Editing a minibinder against a Fusobacterium nitrite reductase

The target is nitrite reductase from Fusobacterium, possibly a single domain of it: MQNIIRRPIGKEVTLKAGNYICGEDFKSGVYDIQRIKNSGFVSFDNSGESFGSKDNELKEIKNCLFKNNDYLGISGGLVIKLVPSQNNYIK

The starting design is a 68-residue minibinder: SIDFESMDDDELEDELYKLLKSPEAKRMSRATKIFVNNLAAAHETASREKKIEILRIILGILEAIAAQ

Predicted starting complex, target first:
């Protein structure tokens, strides 16, 4: 049993269309971004990806780092879940 | 120029995502990203005429960025 984490691992966060700021709307850390339902666009400060059920659309992005003040935008009817990684504690 | 009026709703949605993934879209300021994201969020449930209007607005923003 290896547990070097000083505090509980962060909780999953479900987000719908909107504009979100890390450190205000959700805690900083490393997350997998998973599509829960529908389709839409996920925007970061310098990039973005379409999510949906089509072959050319993503269902997940793994190991996305969000630092305080990073932007996350979600459009359309898309609902995503931010799933913290095993070591989701960034200094 | 892009002929949005010949597109069905699925094609309009695909065009929206293509515009949002463009190199010009990656150069938007945060304020512009928020404005565009609000339009994109409204696009899902907008009437066809409003969908086309939203796409023309976003394309205009991207064309302005490309001209810089």

All structures and binding effects described here are inferred by computation, not observed in experiments.

The first mutant carries Glu44Arg, in the binder's third helix, where the glutamate rests against Gly76 in a target loop. The edit is predicted to destabilize the complex. Arginine hydrogen-bonds to the side chain and backbone of the target's Ser39 and lies against Gly77, so the contacts alone do not explain the loss. The longer, positive side chain may carry a cost that outweighs these bonds. The starting design remains the parent, the best design so far and the basis for the next edit.

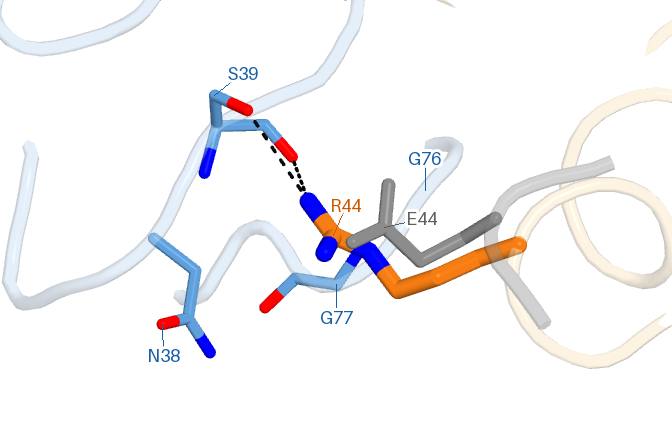
Glu44Arg near the target's Ser39, Gly76 and Gly77, with the old side chain in gray, the new one in orange and target residues in blue. In every panel, a dashed line is a polar contact in that particular model; a bond that most other predictions lack is treated as absent in the text.

Leu20Lys alters the binder's first helix, where leucine packs against Phe41 on a target strand. This mutant is predicted to destabilize the complex greatly, and it yields no reliable bound model. Leucine's branched hydrocarbon suits an aromatic neighbor, whereas lysine probably brings a charge to a spot where it is hard to keep solvated.

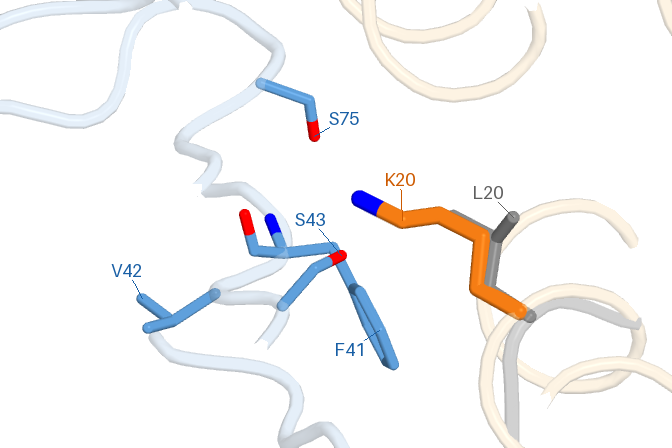
Leu20Lys overlaid on the parent's pose, near the target's Phe41, Val42, Ser43 and Ser75.

Next comes Arg30Tyr, in the third helix. The arginine forms a salt bridge with the target's Asp45, hydrogen-bonds to the backbone and side chain of Asn69, and lies against Tyr71. The prediction is a strongly destabilized complex, with no dependable placement of the binder. An aromatic ring could in principle stack on Tyr71, but it cannot pair with an acid, and losing that polar network is the likely cause.

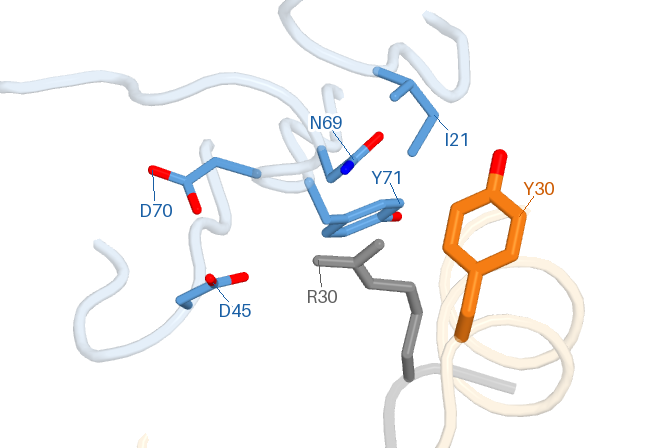
Arg30Tyr with the target's Ile21, Asp45, Asn69, Asp70 and Tyr71.

Arg30Val replaces the same arginine, and its links to the target's Asp45, Asn69 and Tyr71, with a small branched side chain. It too is predicted to destabilize the complex severely. Valine only grazes Tyr71, and the binder's Lys33 stops packing on Asp45. The binder's Lys26 now meets the target's Asn46, and its Glu44 bonds to the backbone of Gly77, but these gains apparently cannot replace arginine's reach and charge.

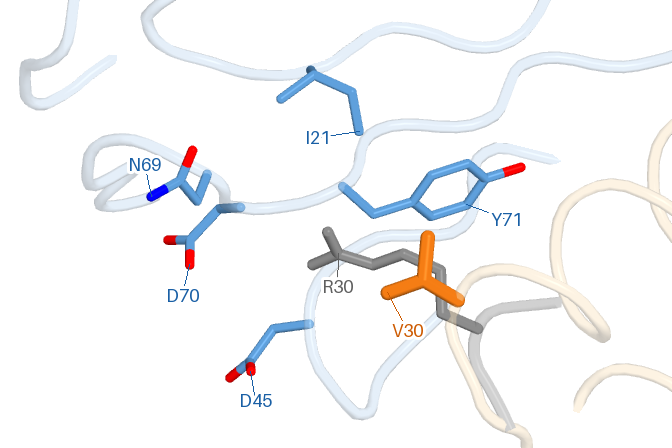
Arg30Val with the target's Asp45, Asn69 and Tyr71.

Back in the first helix, Lys21Tyr changes a residue that both packs on the target's Phe41 and forms a salt bridge with Glu49. A large destabilization is predicted, and the binder finds no convincing pose. Lysine seems suited to this double role, with a hydrocarbon stem for the ring and a charged tip for the acid. Tyrosine gives up the charge and adds rigid bulk.

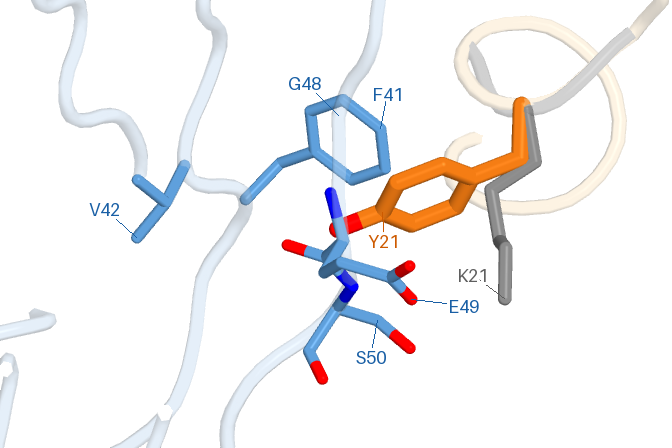
Lys21Tyr overlaid on the parent's pose, near the target's Phe41, Glu49 and Ser50.

Arg30Leu puts a medium-sized hydrophobic residue in place of the arginine that engages the target's Asp45, Asn69 and Tyr71. This edit is predicted to destabilize the complex, though less than tyrosine or valine. Leucine keeps the packing on Tyr71, which may soften the loss of the polar bonds. Elsewhere, the binder's Ala41 settles against the target's Ser75, while its Glu13 and Asp14 lose their bonds to Ser39 and Lys54, respectively.

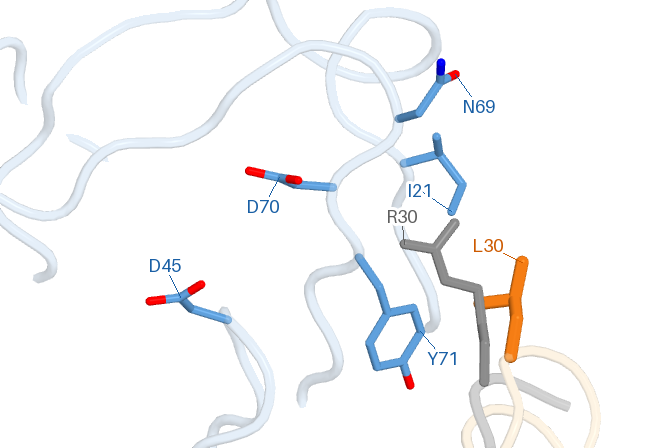
Arg30Leu with the target's Asp45, Asn69 and Tyr71.

With Arg30Ser, the side chain that spans the target's Asp45, Asn69 and Tyr71 becomes short and polar. The complex is predicted to be greatly destabilized, and no trustworthy pose emerges. Serine can form hydrogen bonds, but it is probably too short to reach arginine's partners. Taken together, these replacements suggest that the position needs both a positive tip and enough length to cover Tyr71.

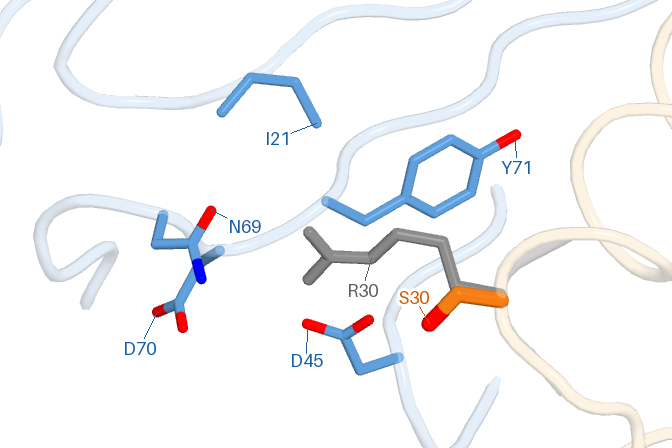
Arg30Ser overlaid on the parent's pose, near the target's Asp45, Asn69 and Tyr71.

Ile34Phe lies one turn further along the third helix, where isoleucine sits against Asn19 and Tyr71 on the target's strands. It is predicted to destabilize the complex strongly. Phenylalanine keeps both neighbors and also reaches the target's Ile21, so lost packing does not account for the result. The ring may fit awkwardly between the helix and the sheet; touching more of the target need not mean fitting it better.

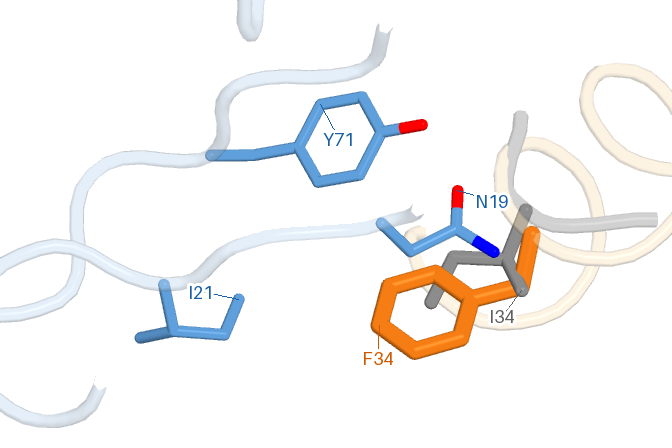
Ile34Phe with the target's Asn19, Ile21 and Tyr71.

Lys33Glu reverses a charge in the same helix. The lysine donates a hydrogen bond to the backbone of the target's Asp45 and packs against that residue and Tyr71. Here the models predict a sharply destabilized complex and give no reliable binding pose. Glutamate cannot donate that bond, and its negative charge would probably be repelled by Asp45.

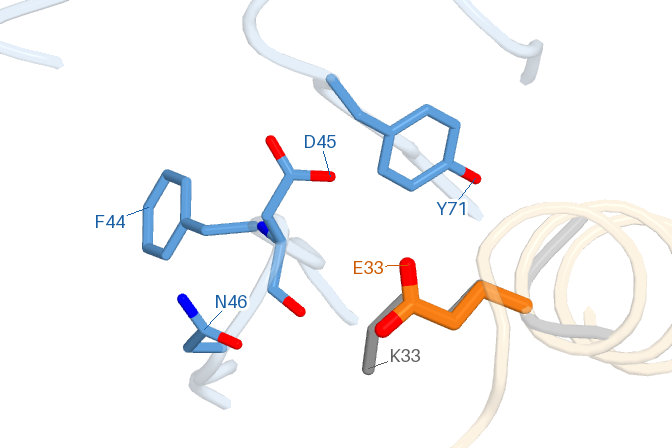
Lys33Glu overlaid on the parent's pose, near the target's Phe44, Asp45, Asn46 and Tyr71.

Leu20Val shortens the first-helix residue that leans on the target's Phe41 while keeping it hydrophobic. The mutant is predicted to destabilize the complex greatly, and its placement on the target is uncertain. Hydrophobicity alone seems insufficient here. Valine has less reach than leucine, and its branch next to the backbone makes it less favorable in a helix.

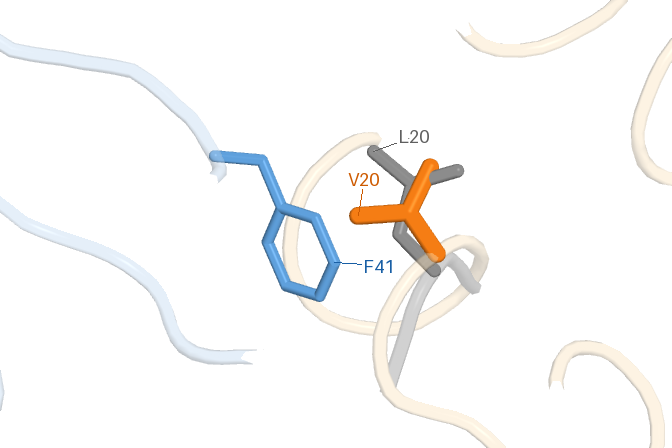
Leu20Val overlaid on the parent's pose, beside the target's Phe41.

Ile34Leu swaps the isoleucine touching the target's Asn19 and Tyr71 for its isomer. A large destabilization of the complex is predicted, with no well-defined bound arrangement. Since the two residues have the same size and differ in where they branch, this result and the phenylalanine one suggest a site that is sensitive to exact shape.

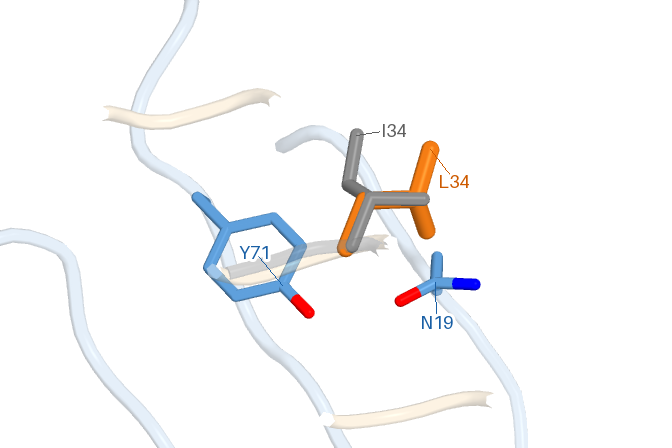
Ile34Leu overlaid on the parent's pose, near the target's Asn19 and Tyr71.

Asn38Leu concerns a third-helix residue that hydrogen-bonds to the target's Asn19. The edit is predicted to destabilize the complex. Leucine makes only glancing contact with Asn19, and the binder's Tyr17 no longer packs on the target's Ser50. A nonpolar side chain of similar size probably leaves the target's amide short of a partner while offering little packing in return.

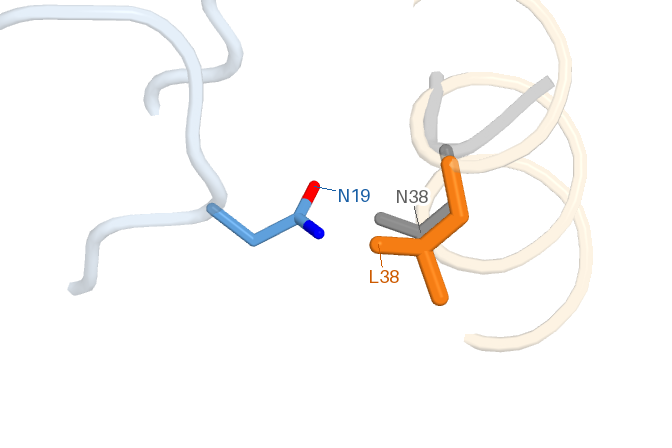
Asn38Leu beside the target's Asn19.

Glu13Arg reverses a charge in the first helix, where the glutamate hydrogen-bonds to Ser39 in a target loop. This mutant is predicted to stabilize the complex, and it becomes the new parent. The contacts do not explain why: the bond to Ser39 is gone, and arginine sits near the target's Lys54, which has the same charge. One possibility is that it eases repulsion within the binder's acid-rich first helix.

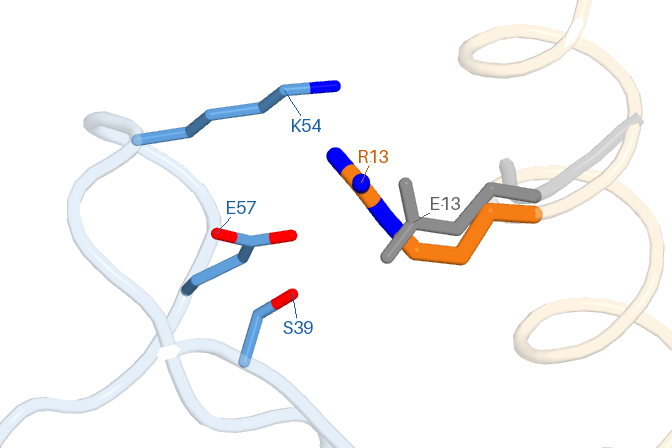
Glu13Arg with the target's Ser39, Lys54 and Glu57.

On this parent, Ala41Ile enlarges a third-helix residue that only brushes the target's Ala17, Ser75 and Gly76. The complex is predicted to be stabilized, so the edit is carried forward along with Arg13. Isoleucine packs against the target's Ala17, Gly18 and Ser75, probably filling space that alanine leaves open over these small residues. That appears to outweigh changes at the binder's Tyr17, which loses its hydrogen bond to the target's Gly40 backbone and its packing on Ser50.

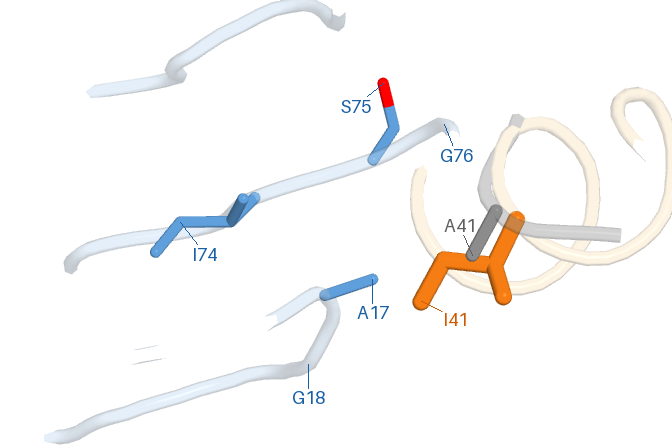
Ala41Ile with the target's Ala17, Gly18, Ile74, Ser75 and Gly76.

Glu44Asp shortens the binder's acid that rests on the target's Gly76. Predicted stability is essentially unchanged, and the parent is kept. Aspartate still packs on Gly76, and the binder's Tyr17 regains its contacts with the target's Gly40 backbone and Ser50, to no net benefit. Set beside the arginine mutant, this suggests that either acid suits the position better than a long positive side chain.

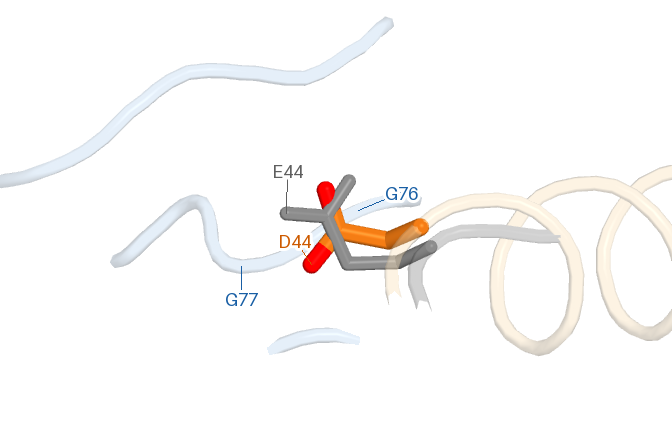
Glu44Asp with the target's Gly76 and Gly77.

Asp10Gly removes a first-helix side chain that, in the current parent, forms a salt bridge with the target's Lys54. It is predicted to leave the complex about as stable as before, and it is not adopted. Glycine makes no lasting target contact, while the binder's Arg13 moves away from Lys54 and bonds to the backbone of the target's Ser39. That shift may offset the loss, or the bridge may matter little because the binder's Asp14 also pairs with Lys54.

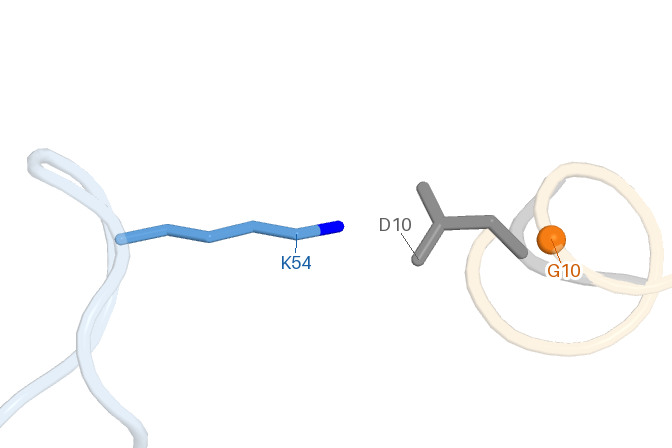
Asp10Gly beside the target's Lys54.

Leu20Val is now made on the parent carrying Arg13 and Ile41, whose leucine still packs against the target's Phe41. It is predicted to destabilize the complex, though less drastically than it does in the starting design. This time valine stays against Phe41. The binder's Arg30 gains a hydrogen bond to the target's Asn69, and its Asp10 loses the bridge to Lys54. The improved parent may tolerate the edit better, but leucine still seems the closer fit.

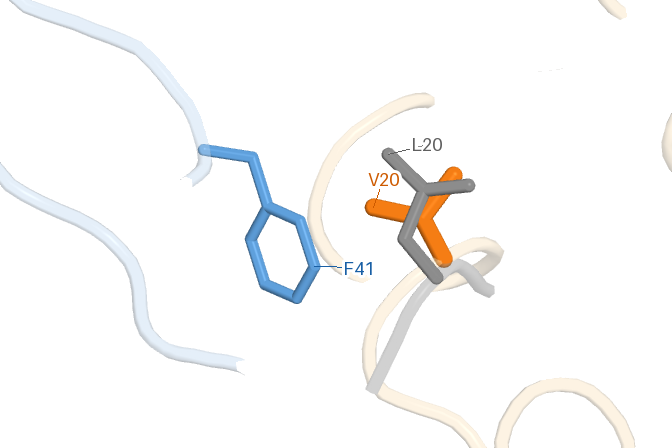
Leu20Val beside the target's Phe41.

Ala40Val adds bulk in the third helix, where alanine makes only light contact with the target's Ser75 and Gly76. The prediction is a destabilized complex, so the parent stands. Valine does pack on Ser75, but the binder's Asp10 loses its salt bridge with the target's Lys54. The larger side chain may nudge the binder out of position, and valine is also a poorer helix former than alanine.

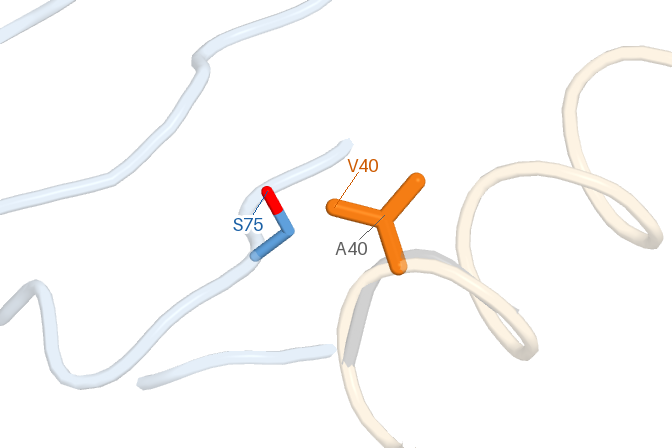
Ala40Val beside the target's Ser75.

The best design overall carries Glu13Arg and Ala41Ile. It has a confidently modelled interface and is predicted to form a far more stable complex than the starting design.

Its sequence is: SIDFESMDDDELRDELYKLLKSPEAKRMSRATKIFVNNLAIAHETASREKKIEILRIILGILEAIAAQ

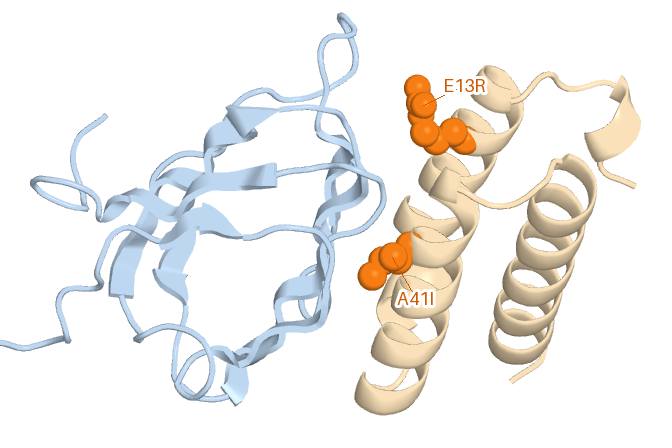
The whole final complex, with the target in pale blue, the binder in pale orange and the side chains that differ from the start as orange spheres.

The predictions favor a binder that covers the target's two aromatic residues, Phe41 and Tyr71, and pairs with the acids beside them. At Phe41, the binder does best with leucine at position 20 and with lysine at 21, which also reaches the target's Glu49. Around Tyr71 and Asp45, it needs the long, positive Arg30 and Lys33, together with the particular shape of Ile34. The binder's Asn38 supplies a polar partner for the target's Asn19. Its Tyr17, against the target's Gly40 and Phe41, and its Asn37, bonded to Asn19 and the backbones of Gly18 and Ile74, also look important, although neither is tested by an edit.

Beyond this core, the models favor isoleucine at binder position 41, over the target's Ala17, Gly18 and Ser75, and arginine at 13, for reasons the contacts leave unclear. Position 44 accepts either acid, and Asp10 appears dispensable. The predictions argue against removing the positive charges at 21, 30 and 33, shortening or charging Leu20, reshaping Ile34, making position 38 hydrophobic, enlarging Ala40 to valine, or placing arginine at 44.